# Side-chain requirements of a minibinder for a *Blattabacterium cuenoti* tetratricopeptide repeat protein

The surface that the binder covers on this *Blattabacterium cuenoti* tetratricopeptide repeat protein spans several helices and their neighbouring loops. It is rich in aliphatic and aromatic side chains, with a few charged groups among them. The binder is a helical miniprotein of 70 residues.

Target sequence: MNKKKTKVNYLGFLGILSKYPSTKAGNISKYYAGVCYYQLGNYKKSIKMMESFSAKDDILLSSIKYGFIGDAFSQIGNNKEALKNYIKAAEIKENELTTPLYYYKAALLDFYMKRYKHSKYLLKKIEINYPFFLYKKNVEKYLMFIKNKLKISFYEKKPNYSLNFNKIKK

Starting binder sequence: MNELKKELLKFLKEMLEAMKERYKENPNELYKLIIRYIERAIKSTEKAKGPITEGIFLSVRAKVEALMRI

The predicted pose of the binder on its target:
């Protein structure tokens, strides 16, 4: 799928950059360069290009910029920066198109990092404020997983159980 | 200039049809919002006084391409 489009987009990006050196065209071309570096697996250069791109006051570009940086940091295993950028993507220009998606990505990353309280907080925020979010069933599933994790953690702290630890661990 | 307007409209109409097909296969509110966004972008582009600049062209494409990847 993406292999066929990468070559064409890359050549189009280079042509646009060299032909349209104006401040506006040059600025948005940094976004496209960031996308191209990401598709080539060069996540560090992708982040640098996206950071140099100015989304100004555009609602969607602001959100997408930081969401993309979050994705790139996640790819290189820097979960702290990925989380920071997902939260910024969600909150910088709140909107129905991108905000719940980036809260969701942040919540999943929190869940992976075993930060269950913060994961739950973000998931509840989606559930309350964005009830028609595309991944609503997944939000509900993760909230249930977190509820069970907190129960299991409570049982594991009580030392009195020779009896049923193995049943709880599952 | 007029060329960029024509190309932007062609792109937007193609993306609109693609998203309508996705909505038909999997109706949901997010796809509905994306369809509305693209429809508004088409209207805006049609009503633009004067030529579409390179900056506007690339910016509109960037936003719609990102929405199509959701």

Helix 2 of the binder lies against target Leu60, Leu97, Phe132 and Leu134, while helix 3 covers target Ile28, Tyr31, Tyr32 and the stretch from Asp58 to Ile64. All structures and binding changes described here are computed predictions, not measurements. Each mutant is built on the best binder so far, called the working design, and mutations always refer to the binder.

## 1. p.Ala62Val

Relative to the starting design, p.Ala62Val is predicted to make a poorer binder. Ala62, in helix 3, rests against target Tyr31 and Tyr32, and its backbone hydrogen-bonds to the latter. Valine also reaches target Ile28 and Leu61, but the binder shifts, and its residues 58 and 62 both lose their backbone bonds to Tyr32. The branched side chain probably prevents a close approach.

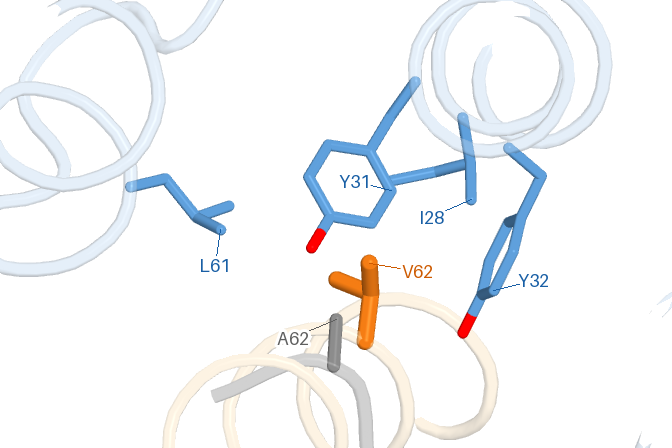
Close-up of p.Ala62Val, with the old side chain in gray, the new one in orange, and target Ile28, Tyr31, Tyr32 and Leu61 in blue. In every panel, a dashed line is a polar contact in that particular model; the discussion ignores those that don't recur across predictions.

## 2. p.Ala66Asn

The binder with p.Ala66Asn is predicted to underperform the working design by a wide margin. Ala66, a turn further along helix 3, touches target Ile64. The mutant cannot be placed reliably on the target, so its contacts are unknown, but burying a polar amide beside isoleucine is a plausible cost.

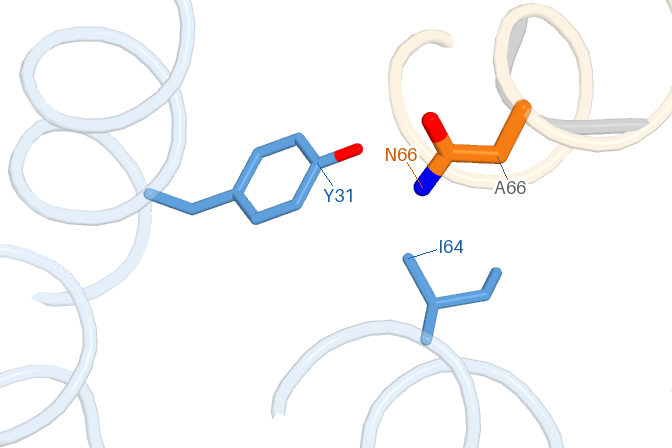
p.Ala66Asn laid onto the earlier design's pose, beside target Tyr31 and Ile64.

## 3. p.Ala62Gln

In the model, p.Ala62Gln seems strongly unfavorable to binding. The fit of alanine against target Tyr31 and Tyr32 gives way to a complex with no dependable arrangement. Since both valine and glutamine do worse here, limited space is the likely explanation, and Ala62 stays.

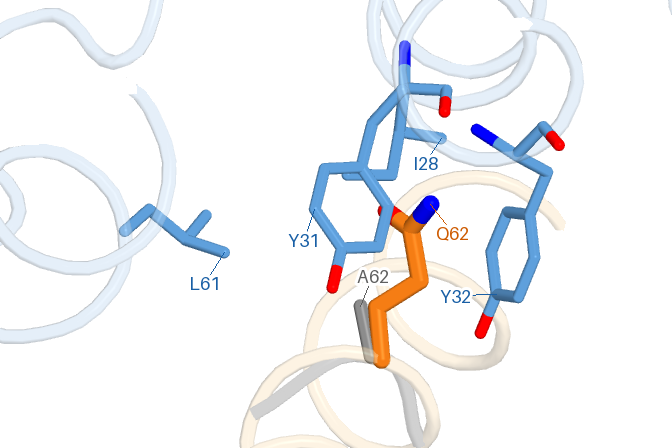
p.Ala62Gln superimposed on the earlier pose, with target Ile28, Tyr31, Tyr32 and Leu61.

## 4. p.Glu29Lys

The predicted outcome of p.Glu29Lys is an improvement. This helix 2 position lies against target Phe132 with either side chain, and elsewhere binder Arg69 gains a hydrogen bond to target Tyr31. Removing a negative charge beside an electron-rich aromatic ring may help, although the local contacts do not settle the cause. The mutant becomes the working design.

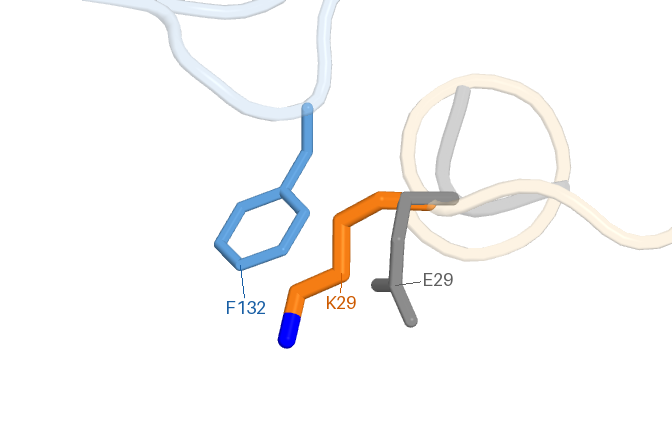
p.Glu29Lys next to target Phe132.

## 5. p.Lys63Trp

For p.Lys63Trp, the computed verdict is strongly unfavorable. Lys63, in helix 3, suits a mixed patch: its hydrocarbon stem lies along target Leu60 and Leu61, and its amine forms a salt bridge with target Asp58. Tryptophan is bulkier and cannot form that bridge, which may be why no trustworthy binding mode emerges.

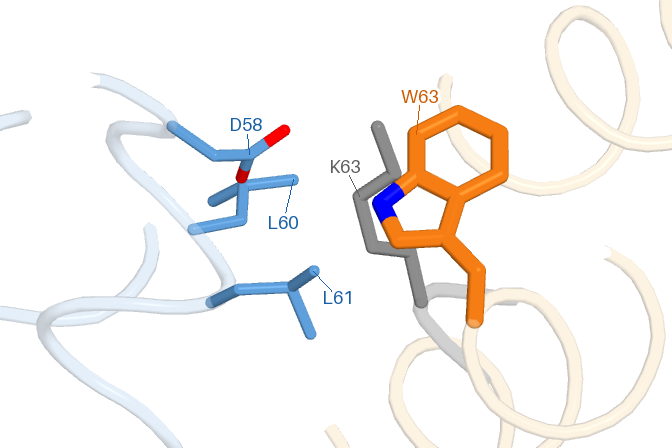
p.Lys63Trp with target Asp58, Leu60 and Leu61.

## 6. p.Gly55Ala

Compared with the working design, p.Gly55Ala gives a far poorer predicted binder. Gly55, in helix 3, only grazes target Lys24, Ala25 and Ile28. Alanine presses on Lys24 and the binder moves, separating its Leu58 from target Phe13 and its Ile70 from target Leu101. There appears to be too little clearance for even a methyl group.

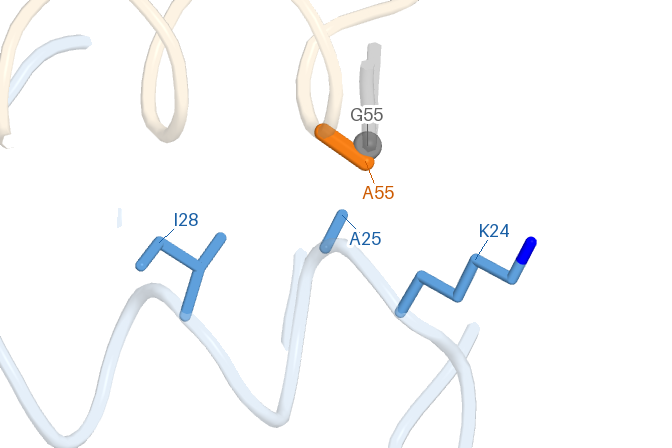
p.Gly55Ala beside target Lys24, Ala25 and Ile28.

## 7. p.Ile70Ser

The binder carrying p.Ile70Ser is expected to fall short of the working design. Its C-terminal residue exchanges packing against target Leu101 for a backbone hydrogen bond to target Tyr135, and the bond from binder Arg69 to target Tyr31 disappears. The new polar contact apparently does not repay these losses, and Ile70 is retained.

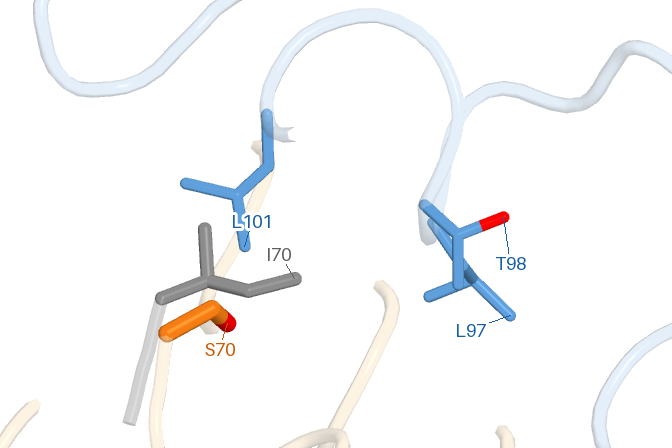
p.Ile70Ser near target Leu97, Thr98 and Leu101.

## 8. p.Leu30Gln

Placed in the working design, p.Leu30Gln appears favorable to predicted binding. Leu30, in helix 2, makes nonpolar contact with target Leu97 and Leu134. Glutamine hydrogen-bonds to the backbone of both while lying against target Phe133 and Leu134. Binder Tyr37 replaces binder Leu33 against target Leu97, and binder Arg69 loses its bond to target Tyr31.

Loops often leave backbone groups free to pair, so the gain plausibly comes from an amide satisfying groups that leucine cannot. Gln30 is carried forward with Lys29.

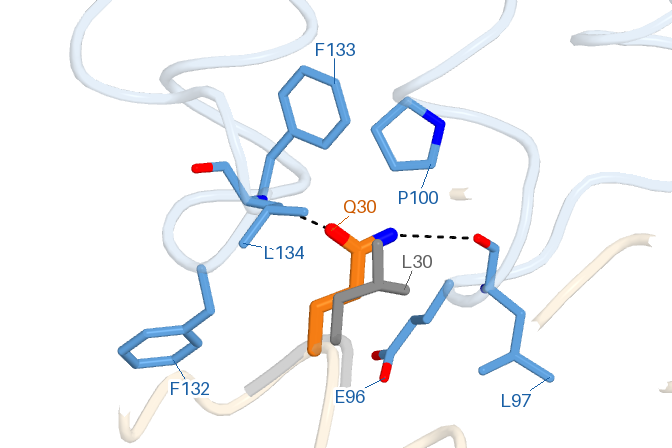
p.Leu30Gln among target Glu96, Leu97, Pro100, Phe132, Phe133 and Leu134.

## 9. p.Lys29Met + p.Glu54Gln

The modelled outcome of p.Lys29Met + p.Glu54Gln is essentially no change. Methionine keeps the contact with target Phe132, and Gln54, in helix 3, settles against target Ala25, which glutamate only brushes. Unless the two effects cancel, position 29 does not need a positive charge. Neither mutation is kept.

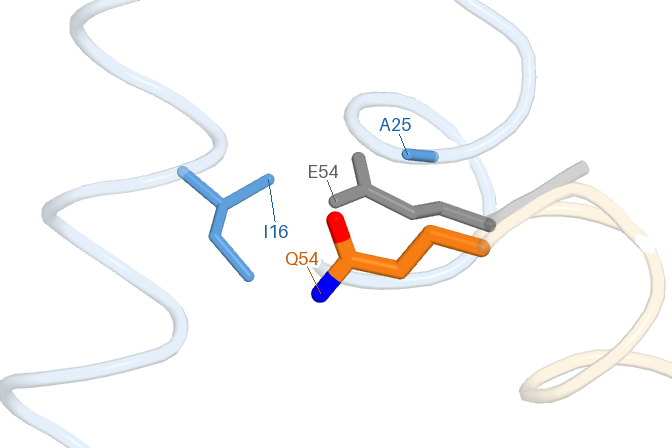
p.Glu54Gln with target Ile16 and Ala25.

## 10. p.Ser44Glu + p.Ala66Phe

For p.Ser44Glu + p.Ala66Phe, the predicted binding verdict is favorable. Position 44, in helix 2, has no persistent target contact before or after. Phe66 retains alanine's contact with target Ile64 and extends to target Thr98, Leu101 and Tyr102. Nearby, binder Gln30 moves a hydrogen bond from the backbone of target Leu97 to that of Glu96 and now leans on Leu97. Binder Leu33 meets Glu96, while binder Tyr37 and Leu67 leave Leu97.

An aromatic ring filling a largely hydrophobic recess is an attractive explanation, and one compatible with the asparagine result, but neither mutation is tested alone. Both enter the working design.

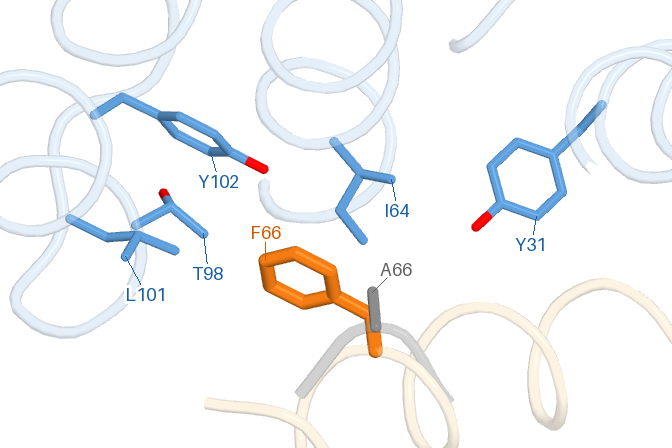
p.Ala66Phe with target Tyr31, Ile64, Thr98, Leu101 and Tyr102.

## 11. p.Lys29Tyr

Relative to the working design, p.Lys29Tyr is predicted to give a roughly equivalent binder. Tyrosine lies against target Phe132 as lysine does, and pairing the rings brings no evident advantage. Lys29 remains.

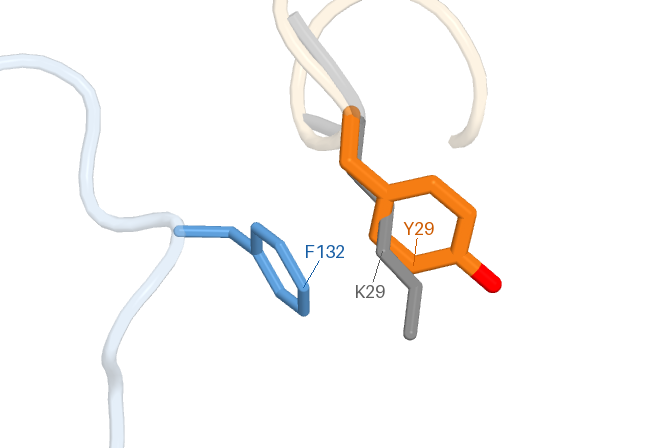
p.Lys29Tyr beside target Phe132.

## 12. p.Ser59Thr

The binder with p.Ser59Thr about matches the working design in the model. Ser59, in helix 3, skims target Ile28, and threonine adds only glancing contact with target Lys24 and Leu61. The extra methyl group probably buries too little surface to matter, and it is not adopted.

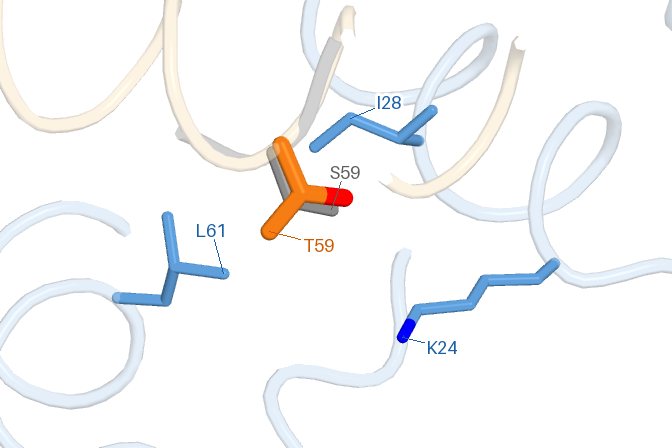
p.Ser59Thr near target Lys24, Ile28 and Leu61.

## 13. p.Tyr31Phe

The mutation p.Tyr31Phe seems inconsequential for predicted binding. The binder's Tyr31, in helix 2, rests on target Leu134, and phenylalanine does the same, suggesting that the hydroxyl contributes little. The working design keeps tyrosine.

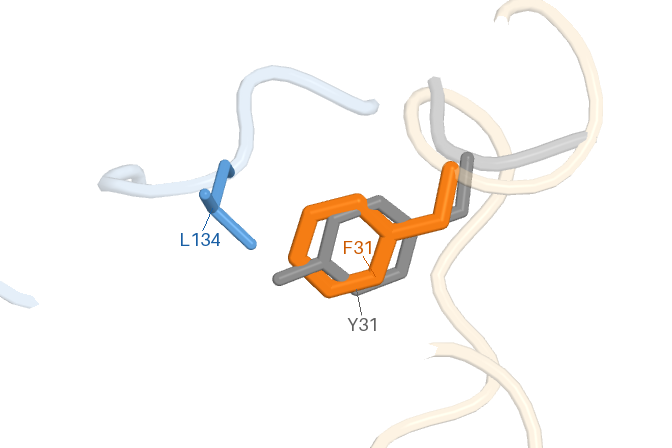
p.Tyr31Phe of the binder next to target Leu134.

## 14. p.Asn28Glu + p.Leu58Val

The computed outcome of p.Asn28Glu + p.Leu58Val is a loss. Asn28, in the loop before helix 2, hydrogen-bonds to the backbone of target Phe132. Glutamate, whose side chain lacks a donor, loses this bond but still touches target Leu134. In helix 3, Val58 keeps leucine's contacts with target Ile28 and Tyr32 but trades target Phe13 for Ile16, Tyr20 and Thr23.

The binder shifts, bringing its Leu4 onto target Tyr20 and its Glu7 into a salt bridge with target Lys19. Target Leu97 gains binder Tyr37 but loses binder Gln30, Leu33 and Ile34. The disturbed hold on the target loops may outweigh the new contacts. Either mutation could be responsible, and both are dropped.

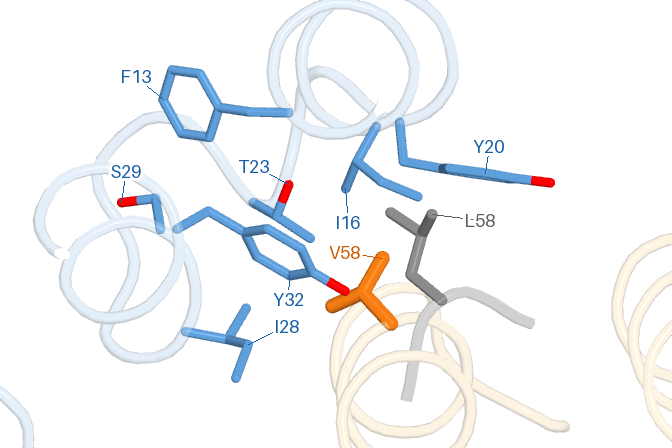
p.Leu58Val among target Phe13, Ile16, Tyr20, Thr23, Ile28, Ser29 and Tyr32.

## 15. p.Glu54Trp + p.Ser59Thr

For p.Glu54Trp + p.Ser59Thr, the predicted verdict is neutral. Glu54 grazes target Ile16 and Ala25, and tryptophan, despite its size, only grazes Ala25. Thr59 stays at the fringe of target Ile28 and Leu61. Added bulk seems to offer little without firm packing, and the working design is unchanged.

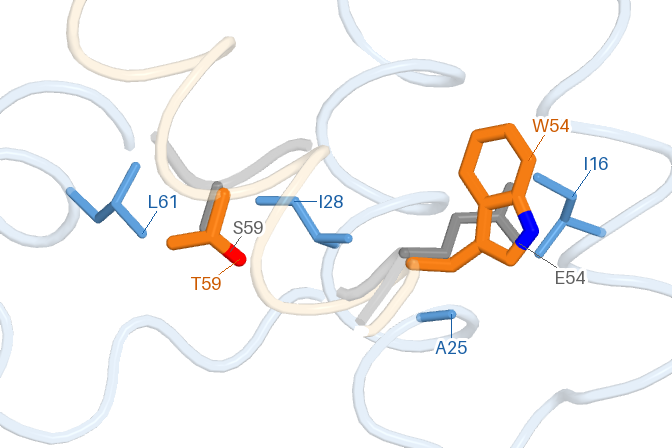
p.Glu54Trp + p.Ser59Thr with target Ile16, Ala25, Ile28 and Leu61.

## 16. p.Leu67Arg

Against the working design, p.Leu67Arg is predicted to make a much poorer binder. Leu67, late in helix 3, sits against target Leu60, whereas arginine lies on target Leu97. Binder Phe66 picks up Leu60, but binder Gln30 and Leu33 lose their packing against Leu97, and Leu33 also leaves target Glu96. A long, charged side chain probably suits these leucines badly and unsettles helix 2.

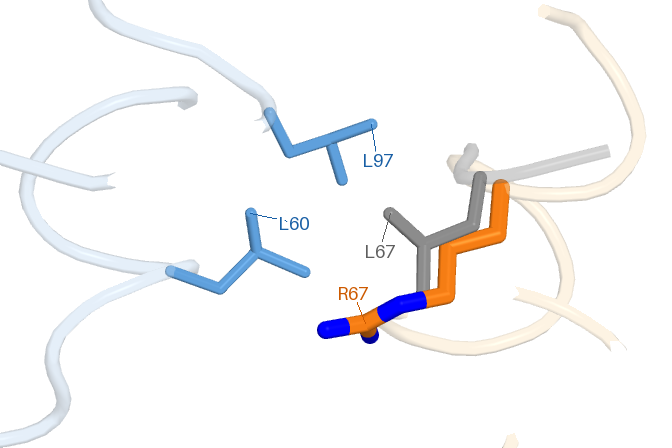
p.Leu67Arg with target Leu60 and Leu97.

## 17. p.Tyr31Val + p.Lys63Asp

The binder with p.Tyr31Val + p.Lys63Asp is expected to fall far below the working design. No reliable complex is obtained, so the explanation rests on the old contacts. Valine removes the ring that covers target Leu134, while aspartate replaces the salt bridge to target Asp58 with a likely repulsion. The latter agrees with the earlier sensitivity of Lys63, but the two contributions cannot be separated.

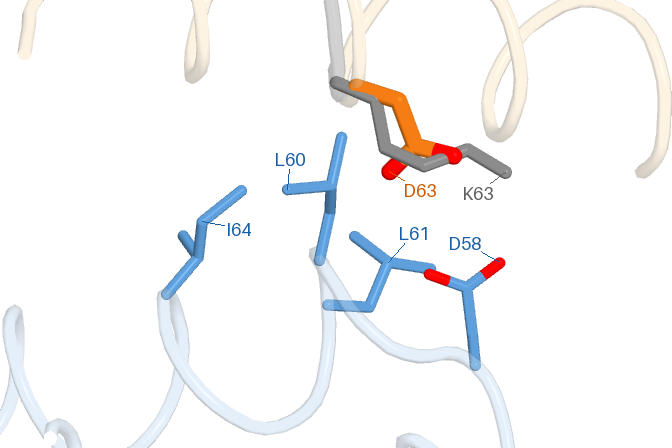
p.Lys63Asp laid onto the earlier design's pose, with target Asp58, Leu60, Leu61 and Ile64.

## 18. p.Leu67Ser

In the working design, p.Leu67Ser appears unfavorable to modelled binding. Leucine's packing against target Leu60 dwindles to faint contact with Leu60 and Leu97. The binder repositions, its Tyr37 leaving target Leu60 and its Gln30 and Leu33 leaving target Leu97. Together with the larger loss for arginine, this suggests that a nonpolar residue here helps seat both helices. Leu67 is kept.

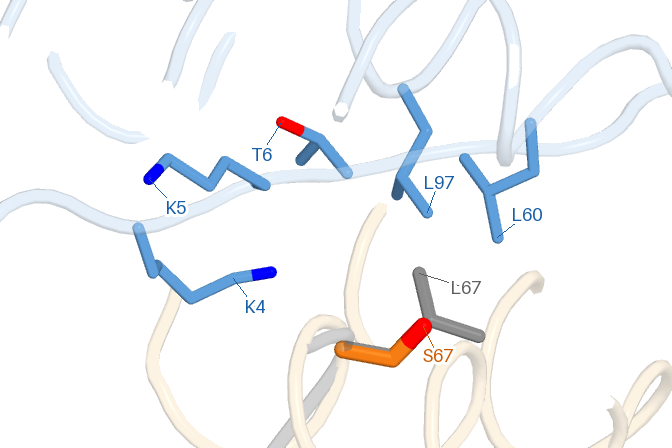
p.Leu67Ser, with the old binder laid onto the new pose, alongside target Lys4, Lys5, Thr6, Leu60 and Leu97.

## The final design and what the target wants

The best design is mutant 10, which carries p.Glu29Lys + p.Leu30Gln + p.Ser44Glu + p.Ala66Phe. It is predicted to bind far better than the starting design, and its interface is modelled with confidence.

Final binder sequence: MNELKKELLKFLKEMLEAMKERYKENPNKQYKLIIRYIERAIKETEKAKGPITEGIFLSVRAKVEFLMRI

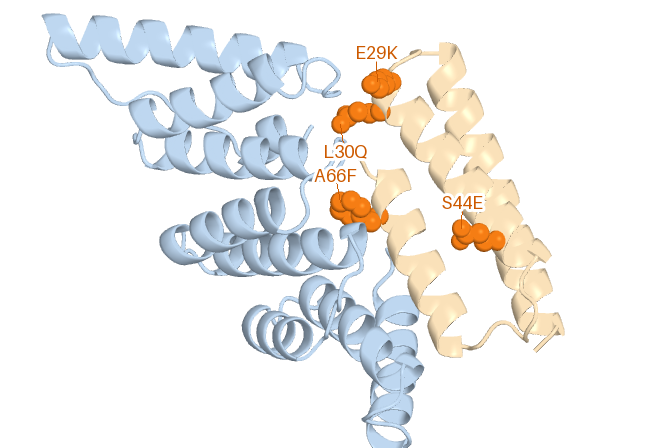
The whole final complex, with the target in pale blue, the binder in pale orange, and side chains that differ from the start as orange spheres.

Around helix 2, the predictions favor a binder that combines packing with hydrogen bonds to the target's loop backbone. Binder Gln30 bonds to target Glu96 and Leu134, and binder Asn28 to target Phe132. Beside them, either tyrosine or phenylalanine at binder position 31 covers target Leu134, binder Leu33 and Ile34 cover target Leu97, and binder Tyr37 meets target Leu60. At position 29, lysine is preferred to glutamate, and the uncharged replacements tried do about as well as lysine.

Along helix 3, the predictions favor glycine at 55 and alanine at 62, where space appears tight, and lysine at 63, opposite target Asp58. They favor nonpolar side chains at 67 and 70. The best design also has leucine at 58, against target Phe13, Ile28 and Tyr32, and phenylalanine at 66, reaching target Leu101 and Tyr102, although the evidence for each comes from a double mutant. Positions 54 and 59 tolerate the changes tried without gaining from them. The predictions argue against added bulk at 55 or 62, the loss of Lys63, and polar or charged replacements at 66, 67 and 70.